Substitutions in a nanobody designed against a Pseudomonadota cupin

The surface covered by the nanobody (VHH) lay mainly near the C-terminus of the target, a cupin from Pseudomonadota. It comprised a loop, the strand that follows it, and neighboring residues from earlier in the chain. All structures and outcomes described here were predicted by computation, and none was measured in an experiment.

Target sequence: MDNISYKVLLRTDRSWDGECYDPYPSGPPELSLLRYEIPPRAVVPWHRHFAPCVGMVVSGTLHVESRSGLWRVLEAGDALPEMVETAYRGIAGDEPVVVLVFHAGVKGMPTTIFDSP

Starting nanobody: EVQLLESGGGEVQPGGSLRLSCAASGFTFSDSNMSWYRQAPGKQREWVSTISDEGYTNYAESVKGRFTISRDNAKNTLYLQMSSLRAEDTAVYYCATENENVNITTIGAGYYWGQGTLVTVKP

Residues are numbered sequentially along each chain, not by an antibody scheme. In the starting model, CDR2 lay against the target loop. Binder T50 contacted target G108, binder Y56 rested against target P28 and K107, and binder E54 formed a salt bridge with that lysine. Binder N58 lay against target G108 and M109, sharing a main-chain hydrogen bond with the glycine. From the framework, Y37 met target I113, R45 made a backbone hydrogen bond to target R48, and W47 covered target F50, M109 and P110. In CDR3, I104 contacted target Y36, V44 and F114, I107 met target P117, and A109 met target F114.

Each variant was made from, and compared with, the best design at that point, called the reference.

The first variant combined T105->S and Y111->Q in CDR3 and was predicted to bind better than the starting design. Binder Y111 had only grazed target P110 and T112, whereas glutamine hydrogen-bonded to the T112 backbone. Binder T105 had brushed target A42 and V43, and serine made no persistent contact. Elsewhere, binder I104 lost target F114, and binder I107 lost target P117. A flexible amide suits the exposed backbone of a strand and may have outweighed these losses, although neither substitution was tested alone. This variant became the reference.

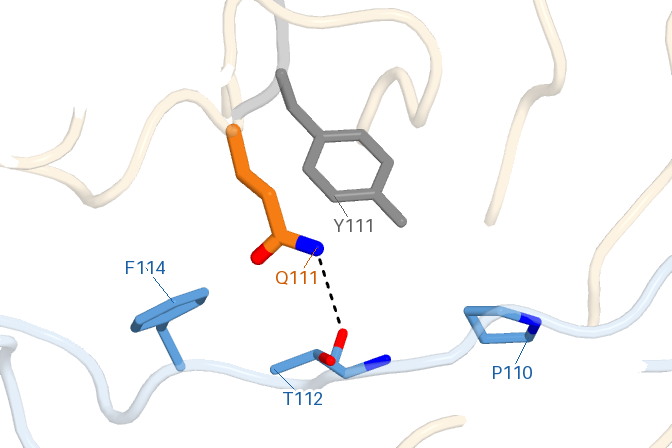
Y111->Q beside target P110, T112 and F114, with the old side chain in gray, the new one in orange and target residues in blue. In every panel, a dashed line is a polar contact in that particular model; a bond that most other predictions lack is treated as absent in the text.

Pairing T57->D with I104->L was predicted to be neutral. Binder position 57, in CDR2, remained at the fringe of target G108. At binder position 104, leucine kept the contact with target Y36 but not that with V44, suggesting that the exact shape of this hydrophobic side chain mattered little. The reference was retained.

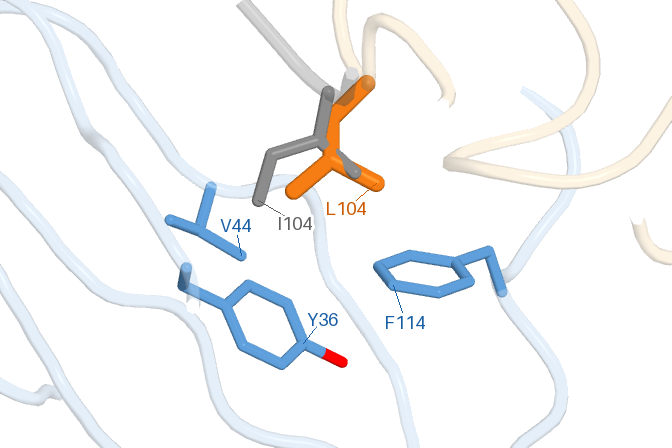
I104->L with target Y36, V44 and F114.

A109->G, in CDR3, left predicted binding about the same and was not adopted. The alanine had rested against target F114, which glycine only skimmed. The methyl group apparently contributed little in this setting.

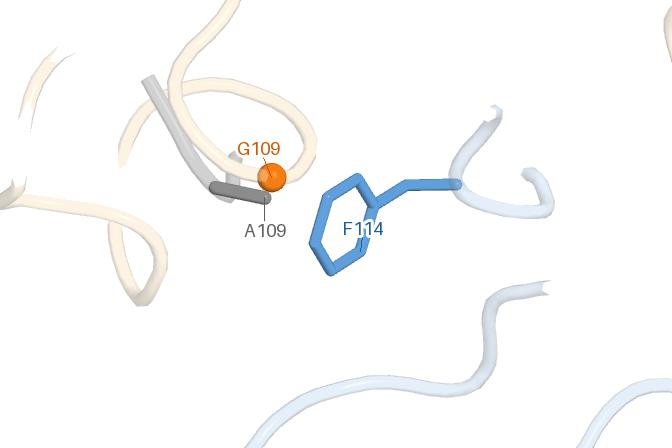
A109->G beside target F114.

The variant carrying T50->L in CDR2 was predicted to bind worse. Threonine had contacted target G108, and leucine reached both G108 and P110, so the added contact brought no benefit. The longer side chain may have crowded the target loop, or the threonine hydroxyl and branched shape may have supported the local binder structure. T50 was kept.

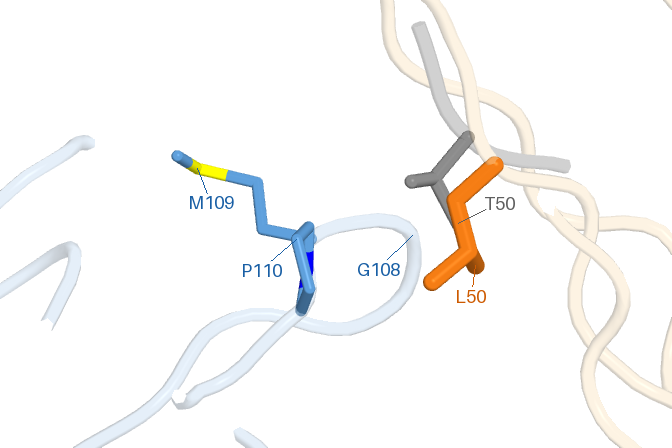
T50->L with target G108, M109 and P110.

Introducing two aromatic residues into CDR3, I104->F and S105->Y, was predicted to be neutral. Phenylalanine gave up the isoleucine's contacts with target Y36 and V44, and tyrosine, like the serine before it, found no lasting partner. Meanwhile, binder Q44 gained packing and a hydrogen bond with target R48, and binder I107 met target P45. These gains may have offset the losses. The reference did not change.

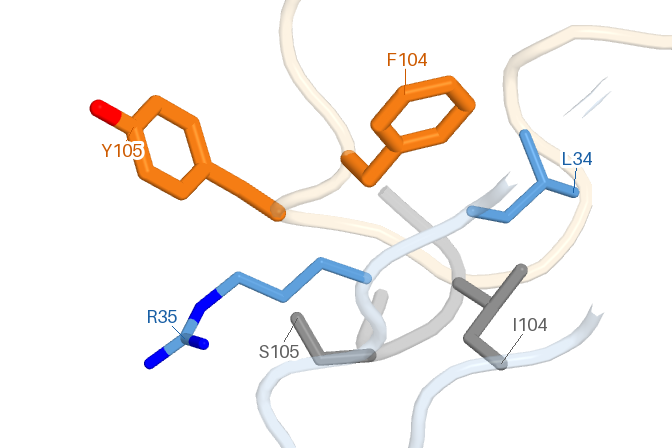
I104->F and S105->Y with target L34 and R35, the old binder superimposed on the new pose.

Y56->G in CDR2 together with E98->L in CDR3 was predicted to be strongly deleterious. Binder Y56 had lain against target P28 and K107, while binder E98 had no regular contact. The variant could not be placed reliably on the target, so its contacts were unknown, and it was discarded. Glycine removes the ring and loosens the backbone, which offers a plausible explanation, but an effect of E98->L could not be excluded.

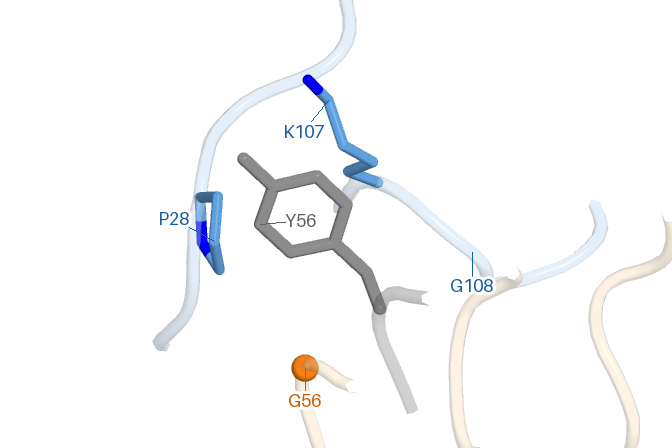
Y56->G with target P28, K107 and G108.

With S52->T and Y56->W, both in CDR2, the nanobody was predicted to bind about as well as the reference. Threonine, like serine, made only glancing contact with target G108, and tryptophan preserved the packing against target P28 and K107. Binder Q44 gained hydrogen bonds to target R48 and the E85 backbone without evident net benefit. Position 56 thus appeared to accept a larger ring. Neither substitution was carried forward.

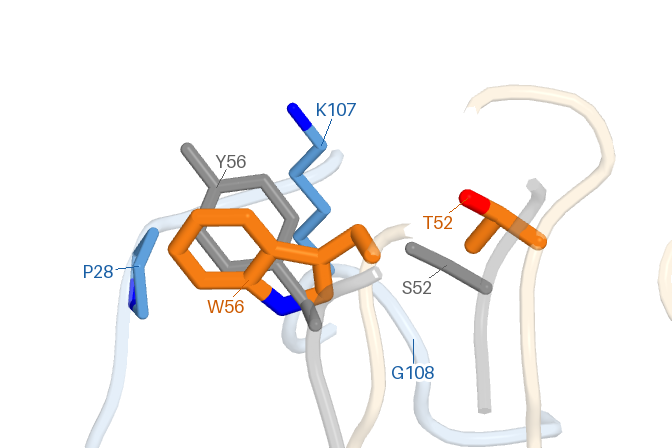
Y56->W and S52->T with target P28, K107 and G108.

The single substitution S52->L was predicted to be beneficial. Where serine had scarcely reached target G108, leucine lay against both K107 and G108. Binder Y56 exchanged target P28 for G108, and binder Q44 gained packing and a hydrogen bond with target R48. Because similar Q44 contacts had appeared in neutral variants, the leucine's own packing was the likelier cause. The methylene chain of a lysine and the unshielded backbone of a glycine both offer surface that an aliphatic side chain can cover. This variant became the reference.

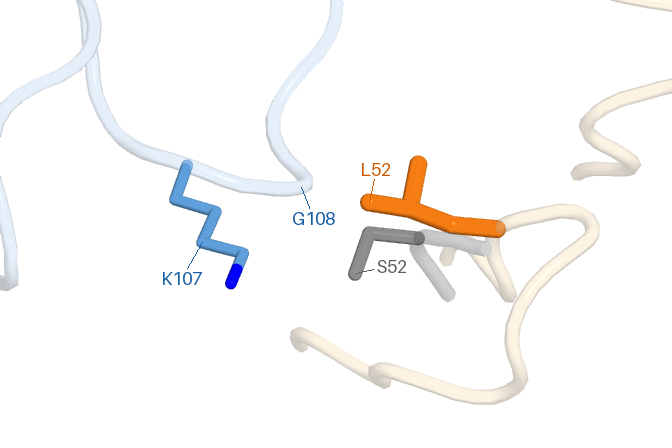
S52->L with target K107 and G108.

Combining N33->D in CDR1 with I104->L made no appreciable difference to predicted binding. Neither residue at binder position 33 engaged the target consistently. Leucine at 104 kept target Y36 and traded V44 for I38, apparently an even exchange of hydrophobic partners. The reference stood.

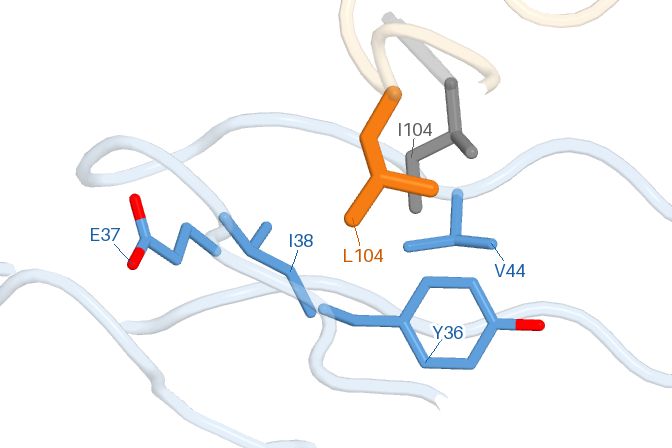
I104->L with target Y36, E37, I38 and V44.

When N58->D in CDR2 accompanied I104->L, the variant was predicted to bind far worse. In the reference, binder N58 hydrogen-bonded to the backbone of target K107 and lay against G108, while binder I104 contacted target Y36 and V44. No dependable binding arrangement emerged for the variant, which was dropped. Since I104->L had been tolerated in other pairings, N58->D was the likelier cause. Asparagine can donate a hydrogen bond to a backbone carbonyl, whereas aspartate cannot and would bring a negative charge close to it.

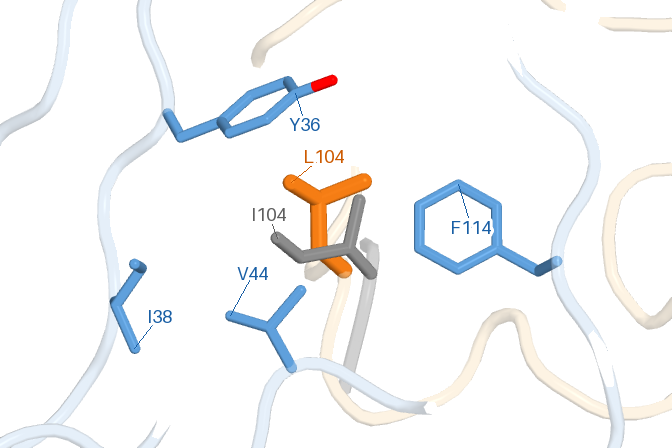
I104->L with target Y36, I38, V44 and F114.

The CDR3 pair I107->V and Q111->A was predicted to be neutral and was not kept. Binder I107 had no stable partner, and valine just reached target F114. In this reference, binder Q111 only brushed target T112, I113 and F114, and alanine lost even that. The glutamine's earlier hydrogen bond was not evident in this reference, which may explain why shortening it cost so little.

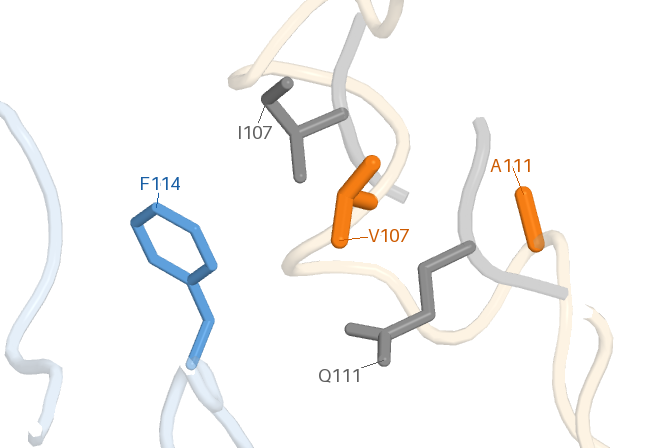
Q111->A and I107->V near target F114, the old binder superimposed on the new pose.

Y56->W combined with N58->D was predicted to be strongly deleterious. Binder Y56 and N58 had both engaged target K107 and G108, but the variant's position on the target was too uncertain for contacts to be assigned. Tryptophan had been tolerated in an earlier background, whereas both variants containing D58 fared badly. This strengthened the inference that the amide at 58 mattered, and that a nearby target lysine was not enough to make an acid suitable. The reference was unchanged.

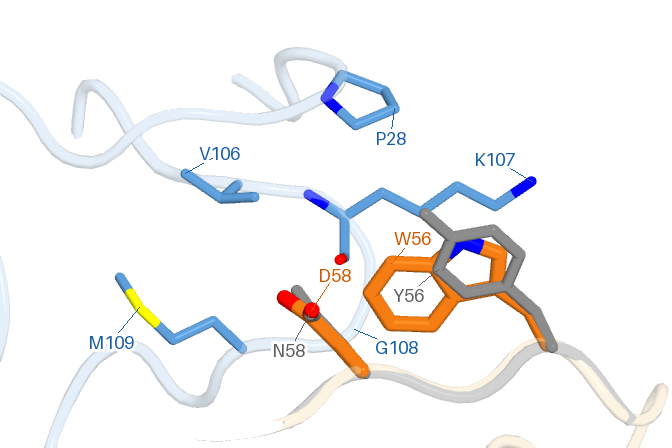
N58->D and Y56->W with target P28 and V106 to M109, the variant superimposed on the earlier design's pose.

Tested alone, N33->D was predicted to be neutral. Neither asparagine nor aspartate held a contact with the target, consistent with a position where an added charge had little influence on the interface. N33 was retained.

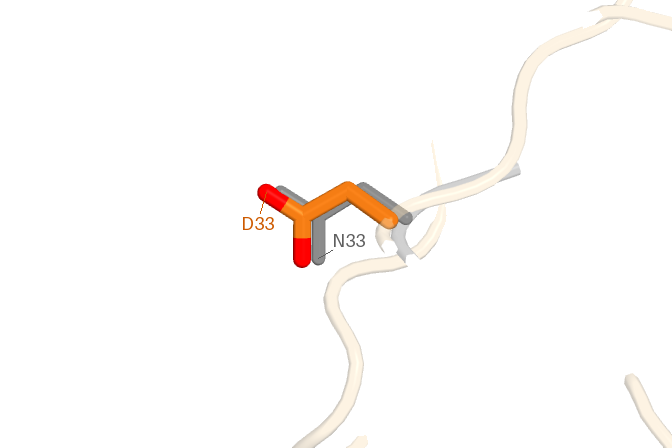
N33->D, with no target residue near enough to be drawn.

T50->L, now made in the reference containing L52, was predicted to bind far worse. Leucine again extended the contact from target G108 to P110, but binder L52 lost its own contact with G108. The two leucines may have competed for space over the same short loop, which would account for a larger penalty than before. Threonine again stayed.

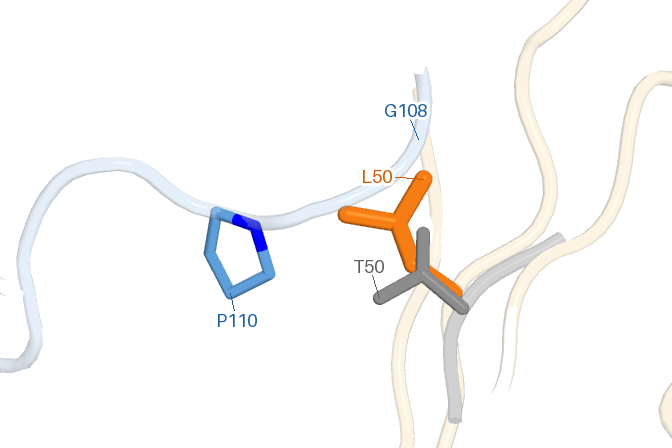
T50->L with target G108 and P110.

A variant bearing Y56->E and Q111->V was predicted to bind far worse and was set aside. Binder Y56 had covered target K107 and G108, and binder Q111 had lightly touched target T112 to F114. The variant yielded no trustworthy complex. Because alanine had been tolerated at 111, loss of the ring at 56 was the more probable cause, though valine was not tested separately. Glutamate could in principle pair with the lysine, but it lacks a broad, flat face for packing.

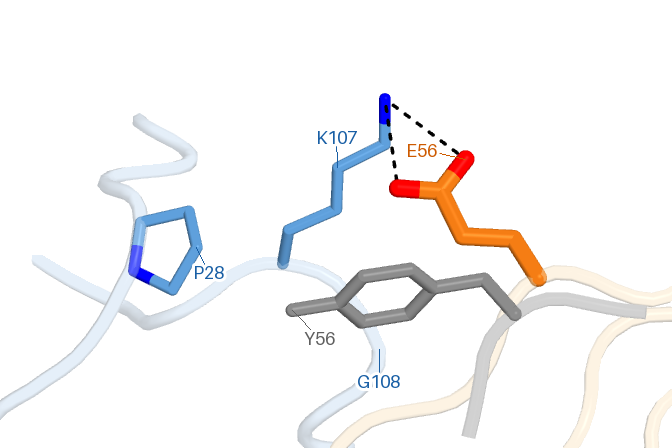
Y56->E with target P28, K107 and G108.

T50->H with I104->V was predicted to be strongly deleterious. Binder T50 had contacted target G108, and binder I104 had contacted target Y36 and V44, but the new side chains could not be located reliably against the target. Position 104 had tolerated other changes, while position 50 had not tolerated leucine, so the bulk of histidine was the more likely problem. The reference was kept.

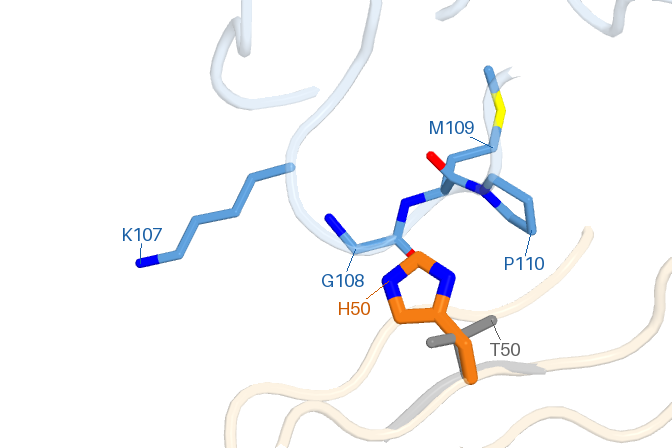
T50->H with target K107, G108, M109 and P110, the variant superimposed on the earlier design's pose.

Together, the CDR3 substitutions N99->R and A109->G were predicted to be beneficial. Neither asparagine nor arginine at 99 had a lasting target contact. Binder A109 had none in this reference either, and glycine only grazed target F114, so direct contacts did not explain the result. Elsewhere, binder Y37 gained target F50, and binder Q111 regained its hydrogen bond to the target T112 backbone and settled against I113. A change in CDR3 conformation may have seated these residues better. A109->G alone had been neutral in an earlier reference and N99->R was never isolated, so neither could be credited individually. This variant became the reference.

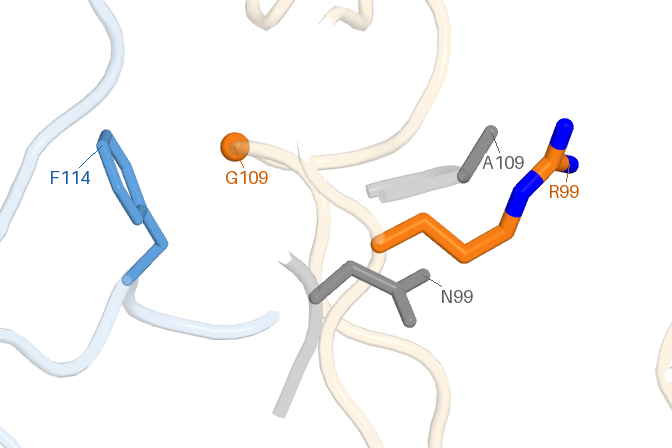
A109->G and N99->R with target F114, the old binder superimposed on the new pose.

Y56->F with S105->G was predicted to be neutral and was not adopted. Phenylalanine maintained the packing against target K107 and G108, suggesting that the tyrosine hydroxyl was dispensable. Glycine lost the serine's marginal contact with target V43, and binder Q111 no longer lay against target I113, without apparent cost.

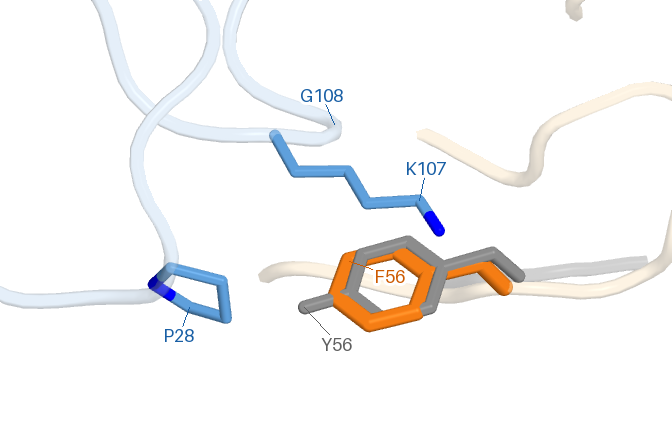
Y56->F with target P28, K107 and G108.

The best design overall carried S52->L, N99->R, T105->S, A109->G and Y111->Q. It was predicted to bind far better than the starting nanobody, and its interface was modelled with confidence.

Final nanobody: EVQLLESGGGEVQPGGSLRLSCAASGFTFSDSNMSWYRQAPGKQREWVSTILDEGYTNYAESVKGRFTISRDNAKNTLYLQMSSLRAEDTAVYYCATERENVNISTIGGGQYWGQGTLVTVKP

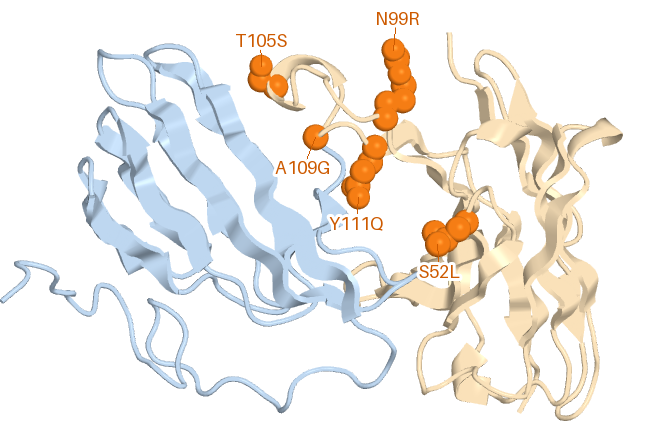
The whole final complex, with the target in pale blue, the binder in pale orange and side chains that differ from the start as orange spheres.

Taken together, the predictions favored a binder whose CDR2 fitted closely around target K107 and G108. The preferred residues were a compact threonine at 50, an aliphatic leucine at 52, an aromatic residue at 56 (tyrosine, phenylalanine or tryptophan), and an asparagine at 58 able to hydrogen-bond to the target backbone. The framework, which was never varied, supplied much of the remaining interface. Binder Y37, W47 and W113 covered the hydrophobic patch formed by target F50, M109, P110 and I113, while binder Q44 and R45 hydrogen-bonded to target R48.

CDR3 appeared more permissive. The favored design placed a hydrophobic residue at 104 against target Y36 and F114, and a glutamine at 111 along the backbone of target T112 and F114, although both positions accepted other residues. It also carried R99 and G109, whose joint benefit seemed indirect. The predictions argued most directly against a larger side chain at binder position 50 and, on the evidence of paired substitutions, against aspartate at 58 or loss of the aromatic ring at 56.